User: A tryptophan sits just past a run of lysines and arginines in the tail of my target, a DUF3019 domain-containing protein from Colwelliaceae. What does this site want from a minibinder?

Target: MRFLVSLIMFSLLFISNINKSFAVSDNKFSALPNKCVLNNKDANCNTEVTLSWELESAQSICVLKNDEIIFCQNKTLKGTHTIRISSNKSLLFKLVEMDSLVELSKIKFNLLYLGKTSSKRRKLPWQIL

Starting binder: SLTINLYEYEVRVIMIDDDGNEHRFLIILHATQYRYTDDETGEVSVEYEFEHTPENLDDPGATVFVSPGLLDQIIEDFLASD

Predicted starting complex, target first:
Amino acid sequence: MRFLVSLIMFSLLFISNINKSFAVSDNKFSALPNKCVLNNKDANCNTEVTLSWELESAQSICVLKNDEIIFCQNKTLKGTHTIRISSNKSLLFKLVEMDSLVELSKIKFNLLYLGKTSSKRRKLPWQIL
Amino acid sequence: SLTINLYEYEVRVIMIDDDGNEHRFLIILHATQYRYTDDETGEVSVEYEFEHTPENLDDPGATVFVSPGLLDQIIEDFLASD
Repeated sequence: MRFLVSLIMFSLLFISNINKSFAVSDNKFSALPNKCVLNNKDANCNTEVTLSWELESAQSICVLKNDEIIFCQNKTLKGTHTIRISSNKSLLFKLVEMDSLVELSKIKFNLLYLGKTSSKRRKLPWQIL
Repeated sequence: SLTINLYEYEVRVIMIDDDGNEHRFLIILHATQYRYTDDETGEVSVEYEFEHTPENLDDPGATVFVSPGLLDQIIEDFLASD
């Protein structure tokens, strides 16, 4: 009885230590631009998007666009990749580890369309030039 | 003769995302007007150069592409506002 309780307590502590030792990586993943503004919802966004990453340690990665692999790179610490998009819907970019497909980061590329507007016209003085 | 005029055209726009959420944007159109007057005939011709600066007021860290269709609409509105 006493050894069984001790083994269970040791196993629970071991499980907790495993959970505590699993560090969340601070990986940076960005898109430039990350938003596209359109005059109406029937329009396509056509632009180049530069994806950038900076990892805590060199590792092999793939980038997915809406769950489709668009490129992969072996043993990279940081880098950029430029793609041309044409879409009438927002896109989801994911950064994954190449072999495990574990998600490291994700970015939504948002499409937005025109709603309400207001405007103001202002003439500048010569001296500001 | 040549006259140069500078304008700022502030466009405050609500943009709507896929989920129907509203985002506040400020798009500033910077217009440089070149006004050429023929000193002999008095004929005038006008040319413009445009630059724009978009800002998402609800997400200042966002980087924004303004589509050519929206930009053309803003330019047309500026020209009509004279």

Advisor: All structures and binding outcomes here are computed, not measured. The binder's first strand pairs with the target's tail, reaching that tryptophan, Trp126, while its fourth strand runs along target Lys35 to Val37.

User: Binder Asp17 touches target Leu112, and binder Phe78 contacts target Arg121. Do D17A and F78H weaken or strengthen predicted binding?

Advisor: Neither; it's predicted to hold steady, so the start remains the running best. Ala17 still reaches target Leu112, while His78 has no stable partner. Both old side chains seem dispensable here.

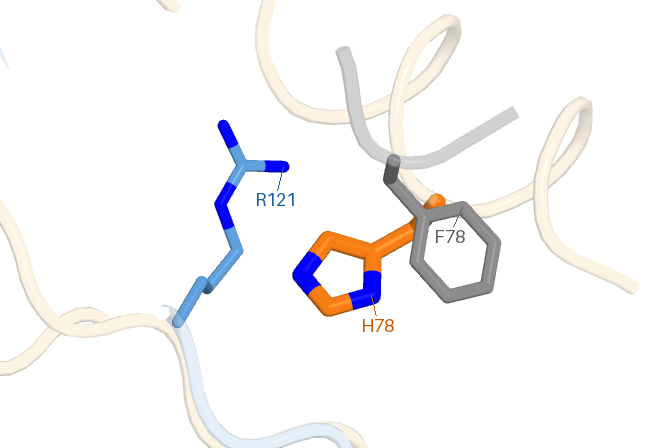
F78H beside target Arg121, with old side chains gray, new ones orange and target residues blue. These views use one predicted model apiece and draw its polar contacts as dashes; only those that persist from model to model count as bonds in the text.

User: Binder Phe25 rests on target Val37 and Leu112, and binder Thr63 hydrogen-bonds to the backbone of target Ala31 and Asn34. F25S with T63L: keep or toss?

Advisor: Toss; predicted binding worsens greatly. Ser25 leaves the hydrophobic patch, and Leu63, lacking a hydroxyl, only grazes the target. Either loss could be responsible.

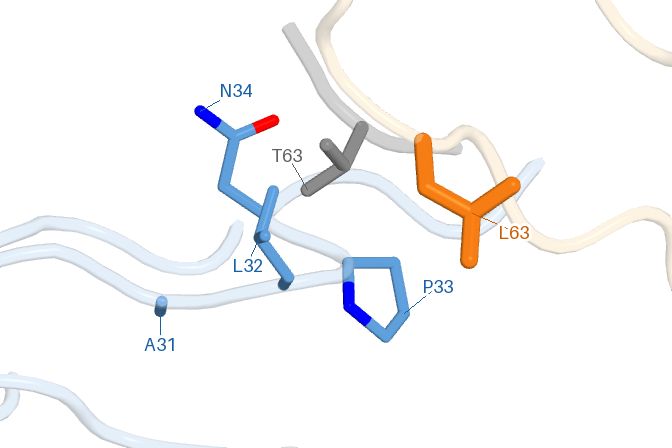
T63L with target Ala31, Leu32, Pro33 and Asn34.

User: Binder Glu10 pairs backbones with target Lys120, and binder Val66 touches target Val37. Following E10L and V66P, how does this candidate compare with the running best?

Advisor: It's predicted to bind far worse, with no reliable placement. Proline lacks an amide hydrogen and may distort the fourth strand, though Leu10 could contribute.

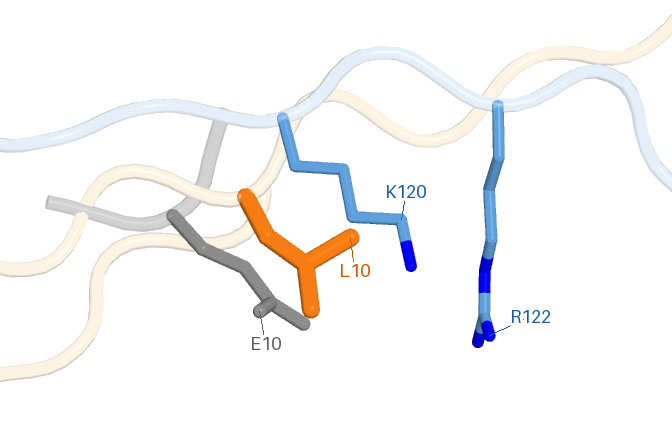
E10L near target Lys120 and Arg122.

User: Binder Ile14 pairs with target Gly115 and Lys116, and binder Phe25 covers target Val37 and Leu112. Do I14L and F25W weaken or strengthen binding?

Advisor: They weaken it sharply, in the prediction. Leu14 keeps its contacts and Trp25 adds target Lys35, so contacts explain little. The indole may be too bulky, or leucine may suit the strand less.

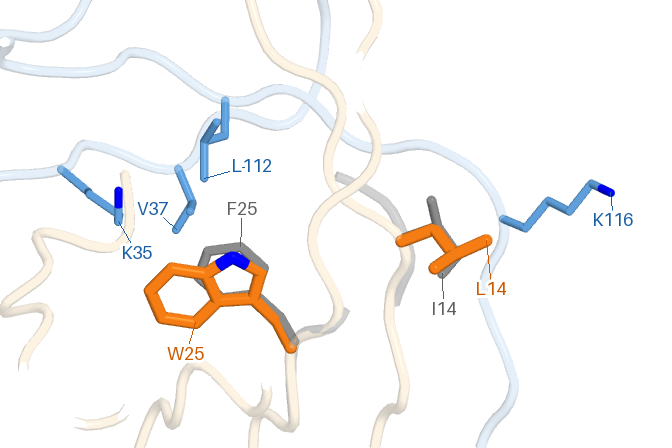
I14L and F25W among target Lys35, Val37, Leu112 and Lys116.

User: Binder Asp59 skims target Lys35, and binder Phe65 lies against target Pro33, Cys36, Cys45 and Thr47. D59L with F65D: keep or toss?

Advisor: Toss; modelled binding drops steeply. Leu59 has no lasting contact, and Asp65 retains only backbone pairing. A charge probably suits this largely nonpolar patch poorly.

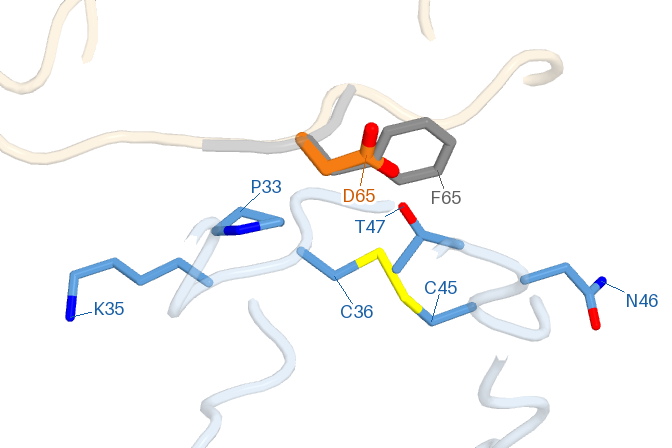
F65D with target Pro33, Lys35, Cys36, Cys45, Asn46 and Thr47.

User: Binder Glu8 and Asp82 form salt bridges with target Arg122 and Arg121, respectively. How do E8K and D82Q compare with the running best?

Advisor: The candidate is predicted to bind better and becomes the running best. Neither new residue holds a steady contact, and both bridges vanish, so the contacts don't explain the gain.

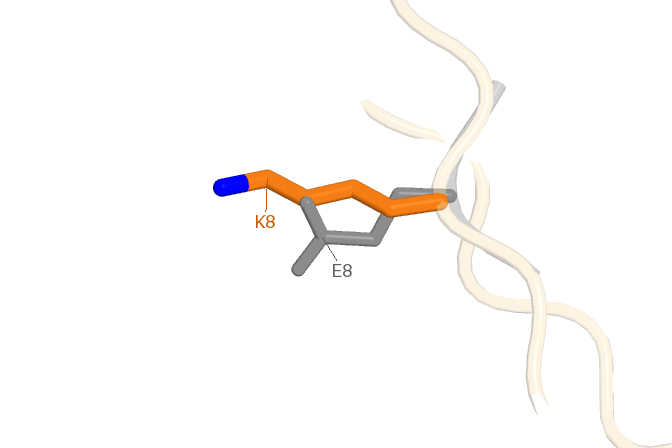
E8K, with the old binder overlaid on the new pose and no target residue near enough to draw.

User: Binder Asp17 touches target Leu112, while binder Asp18 hydrogen-bonds to target Ser90 and bridges to Lys108. Do D17G and D18V weaken or strengthen binding?

Advisor: They weaken predicted binding greatly. Both new residues merely brush the target. Since alanine was tolerated at 17, the likelier causes are Asp18's lost polar bonds or glycine loosening the strand.

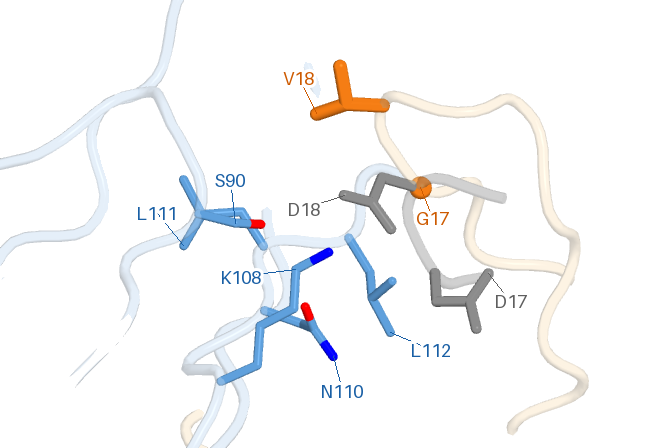
D17G and D18V near target Ser90, Lys108, Asn110, Leu111 and Leu112.

User: Binder Asp19 grazes target Lys108, and binder Phe65 sits on target Pro33, Cys36 and Thr47. D19W with F65I: keep or toss?

Advisor: Toss; expected binding is much worse. Ile65 keeps those partners, while Trp19 leans on target Lys108, whose bridge to binder Asp18 disappears. That loss, or the missing ring at 65, may matter.

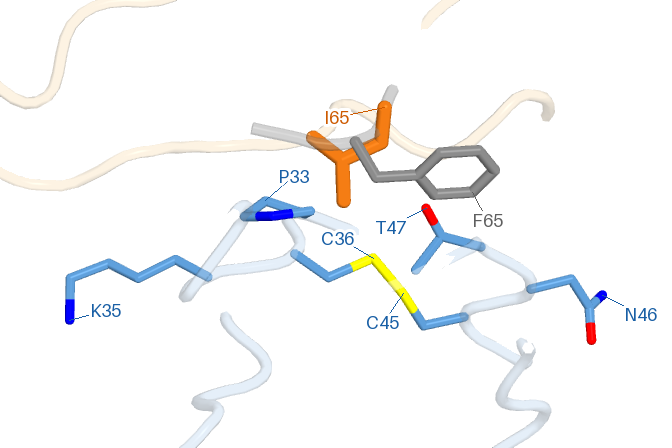
F65I with target Pro33, Lys35, Cys36, Cys45, Asn46 and Thr47.

User: Binder Tyr7 now has no stable partner, and binder Gly69 skims target Asn39. How do Y7W and G69L compare with the running best?

Advisor: Predicted binding is comparable, so neither is carried forward. Trp7 reaches target Arg122 and Lys123, and Leu69 still only skims. Extra contact with these flexible side chains apparently adds little.

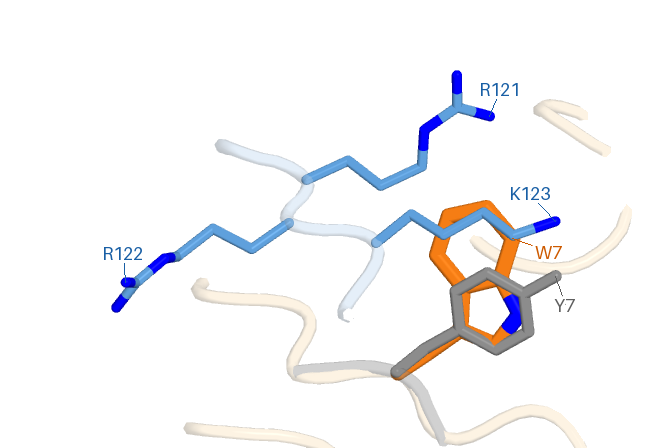
Y7W near target Arg121, Arg122 and Lys123, with the old binder overlaid on the new pose.

User: Binder Arg12 currently lacks a steady contact, and binder Ala62 touches target Lys35. Do R12Y and A62G weaken or strengthen binding?

Advisor: Neither; modelled binding is steady, and the running best stands. Tyr12 pairs backbones with target Ser118, which needs no particular side chain, and Gly62 brushes target Asn34.

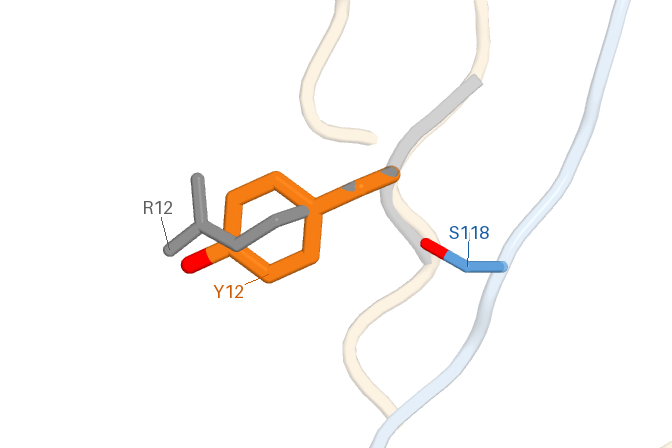
R12Y beside target Ser118, with the old binder overlaid on the new pose.

User: Binder Val64 touches target Val37, and binder Phe78 now has no stable partner. V64I with F78Y: keep or toss?

Advisor: Keep; predicted binding improves, making this the running best. The pose shifts, Ile64 spans target Lys35 and Val37, and Tyr78 has no steady contact. Isoleucine's extra carbon may fill space, but neither change is tested alone.

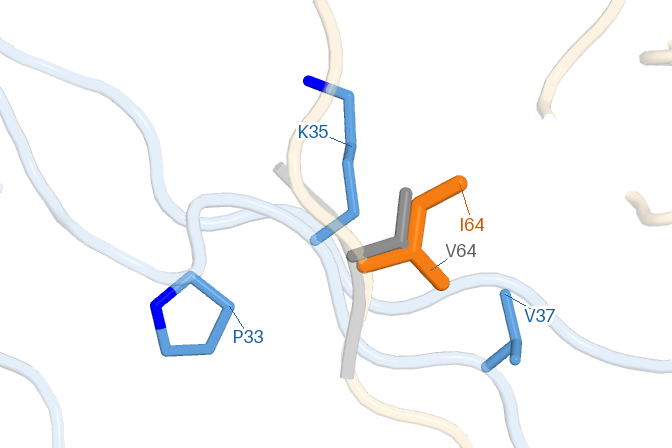
V64I with target Pro33, Lys35 and Val37.

User: Binder His23 rests on target Leu112, and binder Ile64 on target Lys35 and Val37. How do H23V and I64Y compare with the running best?

Advisor: The candidate is predicted to bind far worse. Val23 loses target Leu112, perhaps being too short. Tyr64 keeps both partners, though its ring could crowd them.

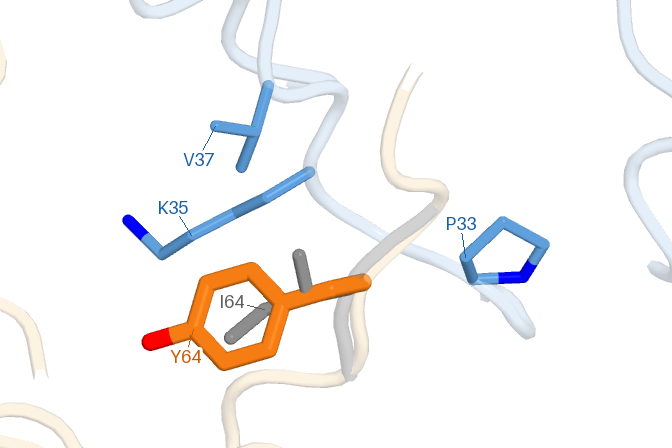
I64Y with target Pro33, Lys35 and Val37.

User: Binder Asn56 has no lasting contact, and binder Leu70 meets target Val37, Leu38 and Asn39. Do N56Q and L70F weaken or strengthen binding?

Advisor: They weaken it, by prediction. Gln56 reaches target Lys35, and Phe70 trades target Asn39 for Leu114. The pose shifts and binder Asp18 loses its salt bridge, possibly because the ring needs more room.

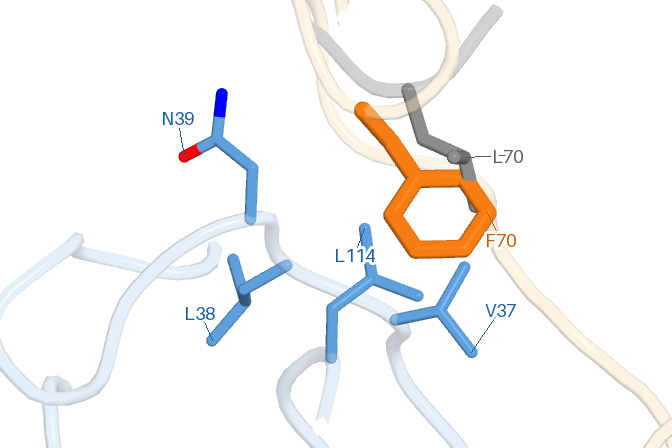
L70F among target Val37, Leu38, Asn39 and Leu114.

User: Binder Lys8 has no stable partner, and binder His23 touches target Leu112. K8E with H23Q: keep or toss?

Advisor: Keep; computed binding improves, giving a new running best. Gln23 retains target Leu112, and the restored Glu8 forms backbone and salt-bridge contacts with target Lys123. The pose shifts, pairing binder Ile4 with target Ile128. That strand alignment may help, but removing Glu8 also accompanied a gain, so its charge alone is no explanation.

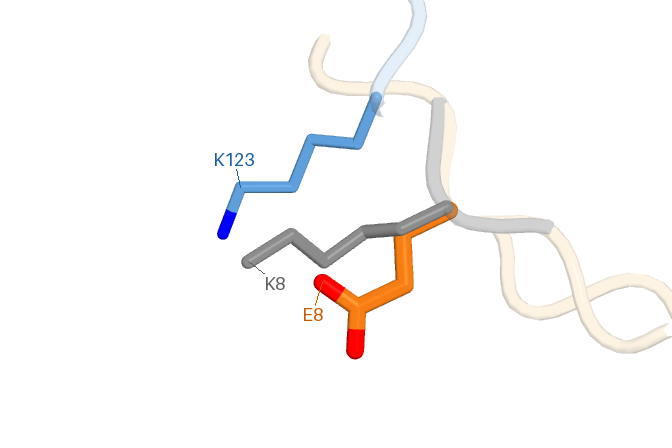
K8E beside target Lys123, with the old binder overlaid on the new pose.

User: Binder Phe25 and Ile64 both touch target Val37, and the former also Leu112. How do F25W and I64D compare with the running best?

Advisor: Predicted binding is far worse, and no dependable pose emerges. Aspartate puts a charge against a hydrophobic residue, and tryptophan may again be too large.

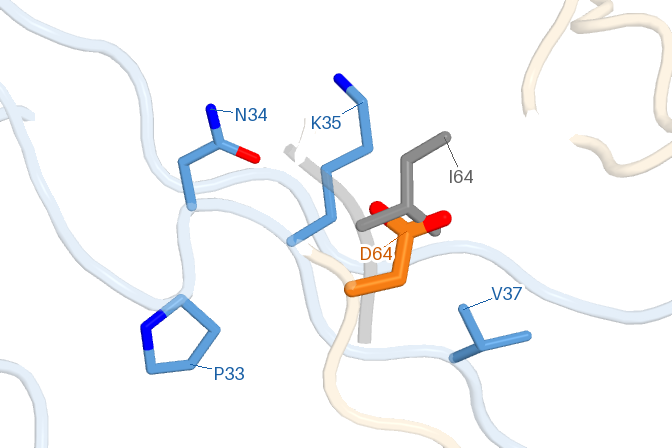
I64D near target Pro33, Asn34, Lys35 and Val37.

User: Binder Phe65 covers target Pro33, Cys36 and Thr47, and binder Gly69 grazes target Asn39. Do F65D and G69Q weaken or strengthen binding?

Advisor: They weaken modelled binding. Gln69 still only grazes, and Asp65 keeps its neighbors this time, but a carboxylate probably replaces the ring's nonpolar surface poorly.

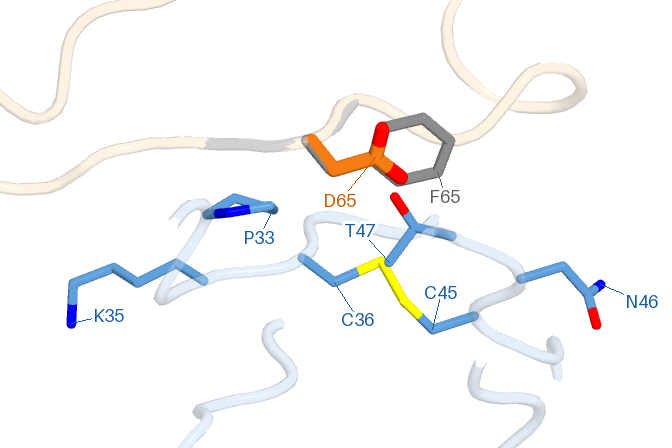
F65D with target Pro33, Lys35, Cys36, Cys45, Asn46 and Thr47.

User: Binder Leu6 lies against target Trp126 and Ile128, and binder Ser67's hydroxyl bonds to target Val37's backbone. L6R with S67A: keep or toss?

Advisor: Toss; predicted binding falls sharply. Ala67 keeps backbone pairing but loses the hydroxyl bond. Arg6 disengages, and nearby binder residues release the tail's tip, suggesting arginine suits that hydrophobic stretch poorly.

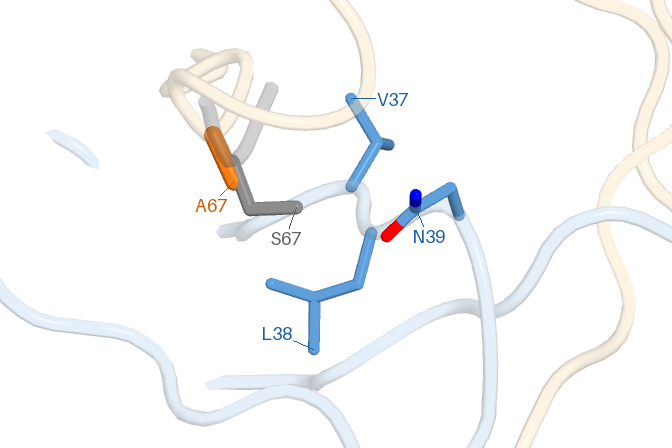
S67A with target Val37, Leu38 and Asn39.

User: Binder Ala62 touches target Lys35, and binder Tyr78 now contacts target Arg122. How do A62N and Y78D compare with the running best?

Advisor: The candidate is predicted to bind far worse, with no trustworthy pose. Asparagine might crowd the loop, or aspartate might destabilize the binder's helix; the two can't be separated.

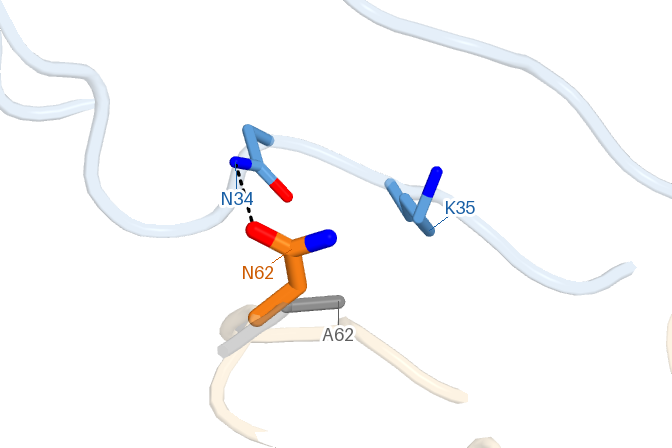
A62N near target Asn34 and Lys35.

User: Which design comes out best overall?

Advisor: The candidate from K8E and H23Q, with a confidently modelled interface and far better predicted binding than the start. Its net changes are H23Q, V64I, F78Y and D82Q.

Final binder: SLTINLYEYEVRVIMIDDDGNEQRFLIILHATQYRYTDDETGEVSVEYEFEHTPENLDDPGATIFVSPGLLDQIIEDYLASQ

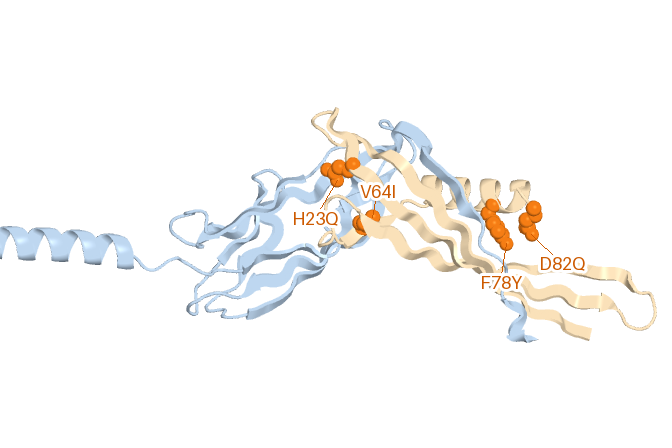
The final complex, with the target pale blue, the binder pale orange and side chains that differ from the start as orange spheres.

User: So what does this target want?

Advisor: The predictions favor two backbone-paired strands, one along the target's tail and one beside target Lys35 to Val37. Changes came in pairs, so individual preferences are inferences.

They favor hydrophobic side chains of fitting size: binder Phe25, Ile64, Val66 and Leu70 around target Val37, binder Phe65 over target Pro33 and Cys36, and binder Leu6 against target Trp126. Binder Thr63 and Ser67 supply hydroxyls to the target's backbone, binder Gln23 reaches target Leu112, and binder Asp18 offers an acid to target Lys108.

They disfavor charges at binder positions 6, 64 and 65, larger rings at 25, 64 and 70, proline in the fourth strand, and aspartate at 78.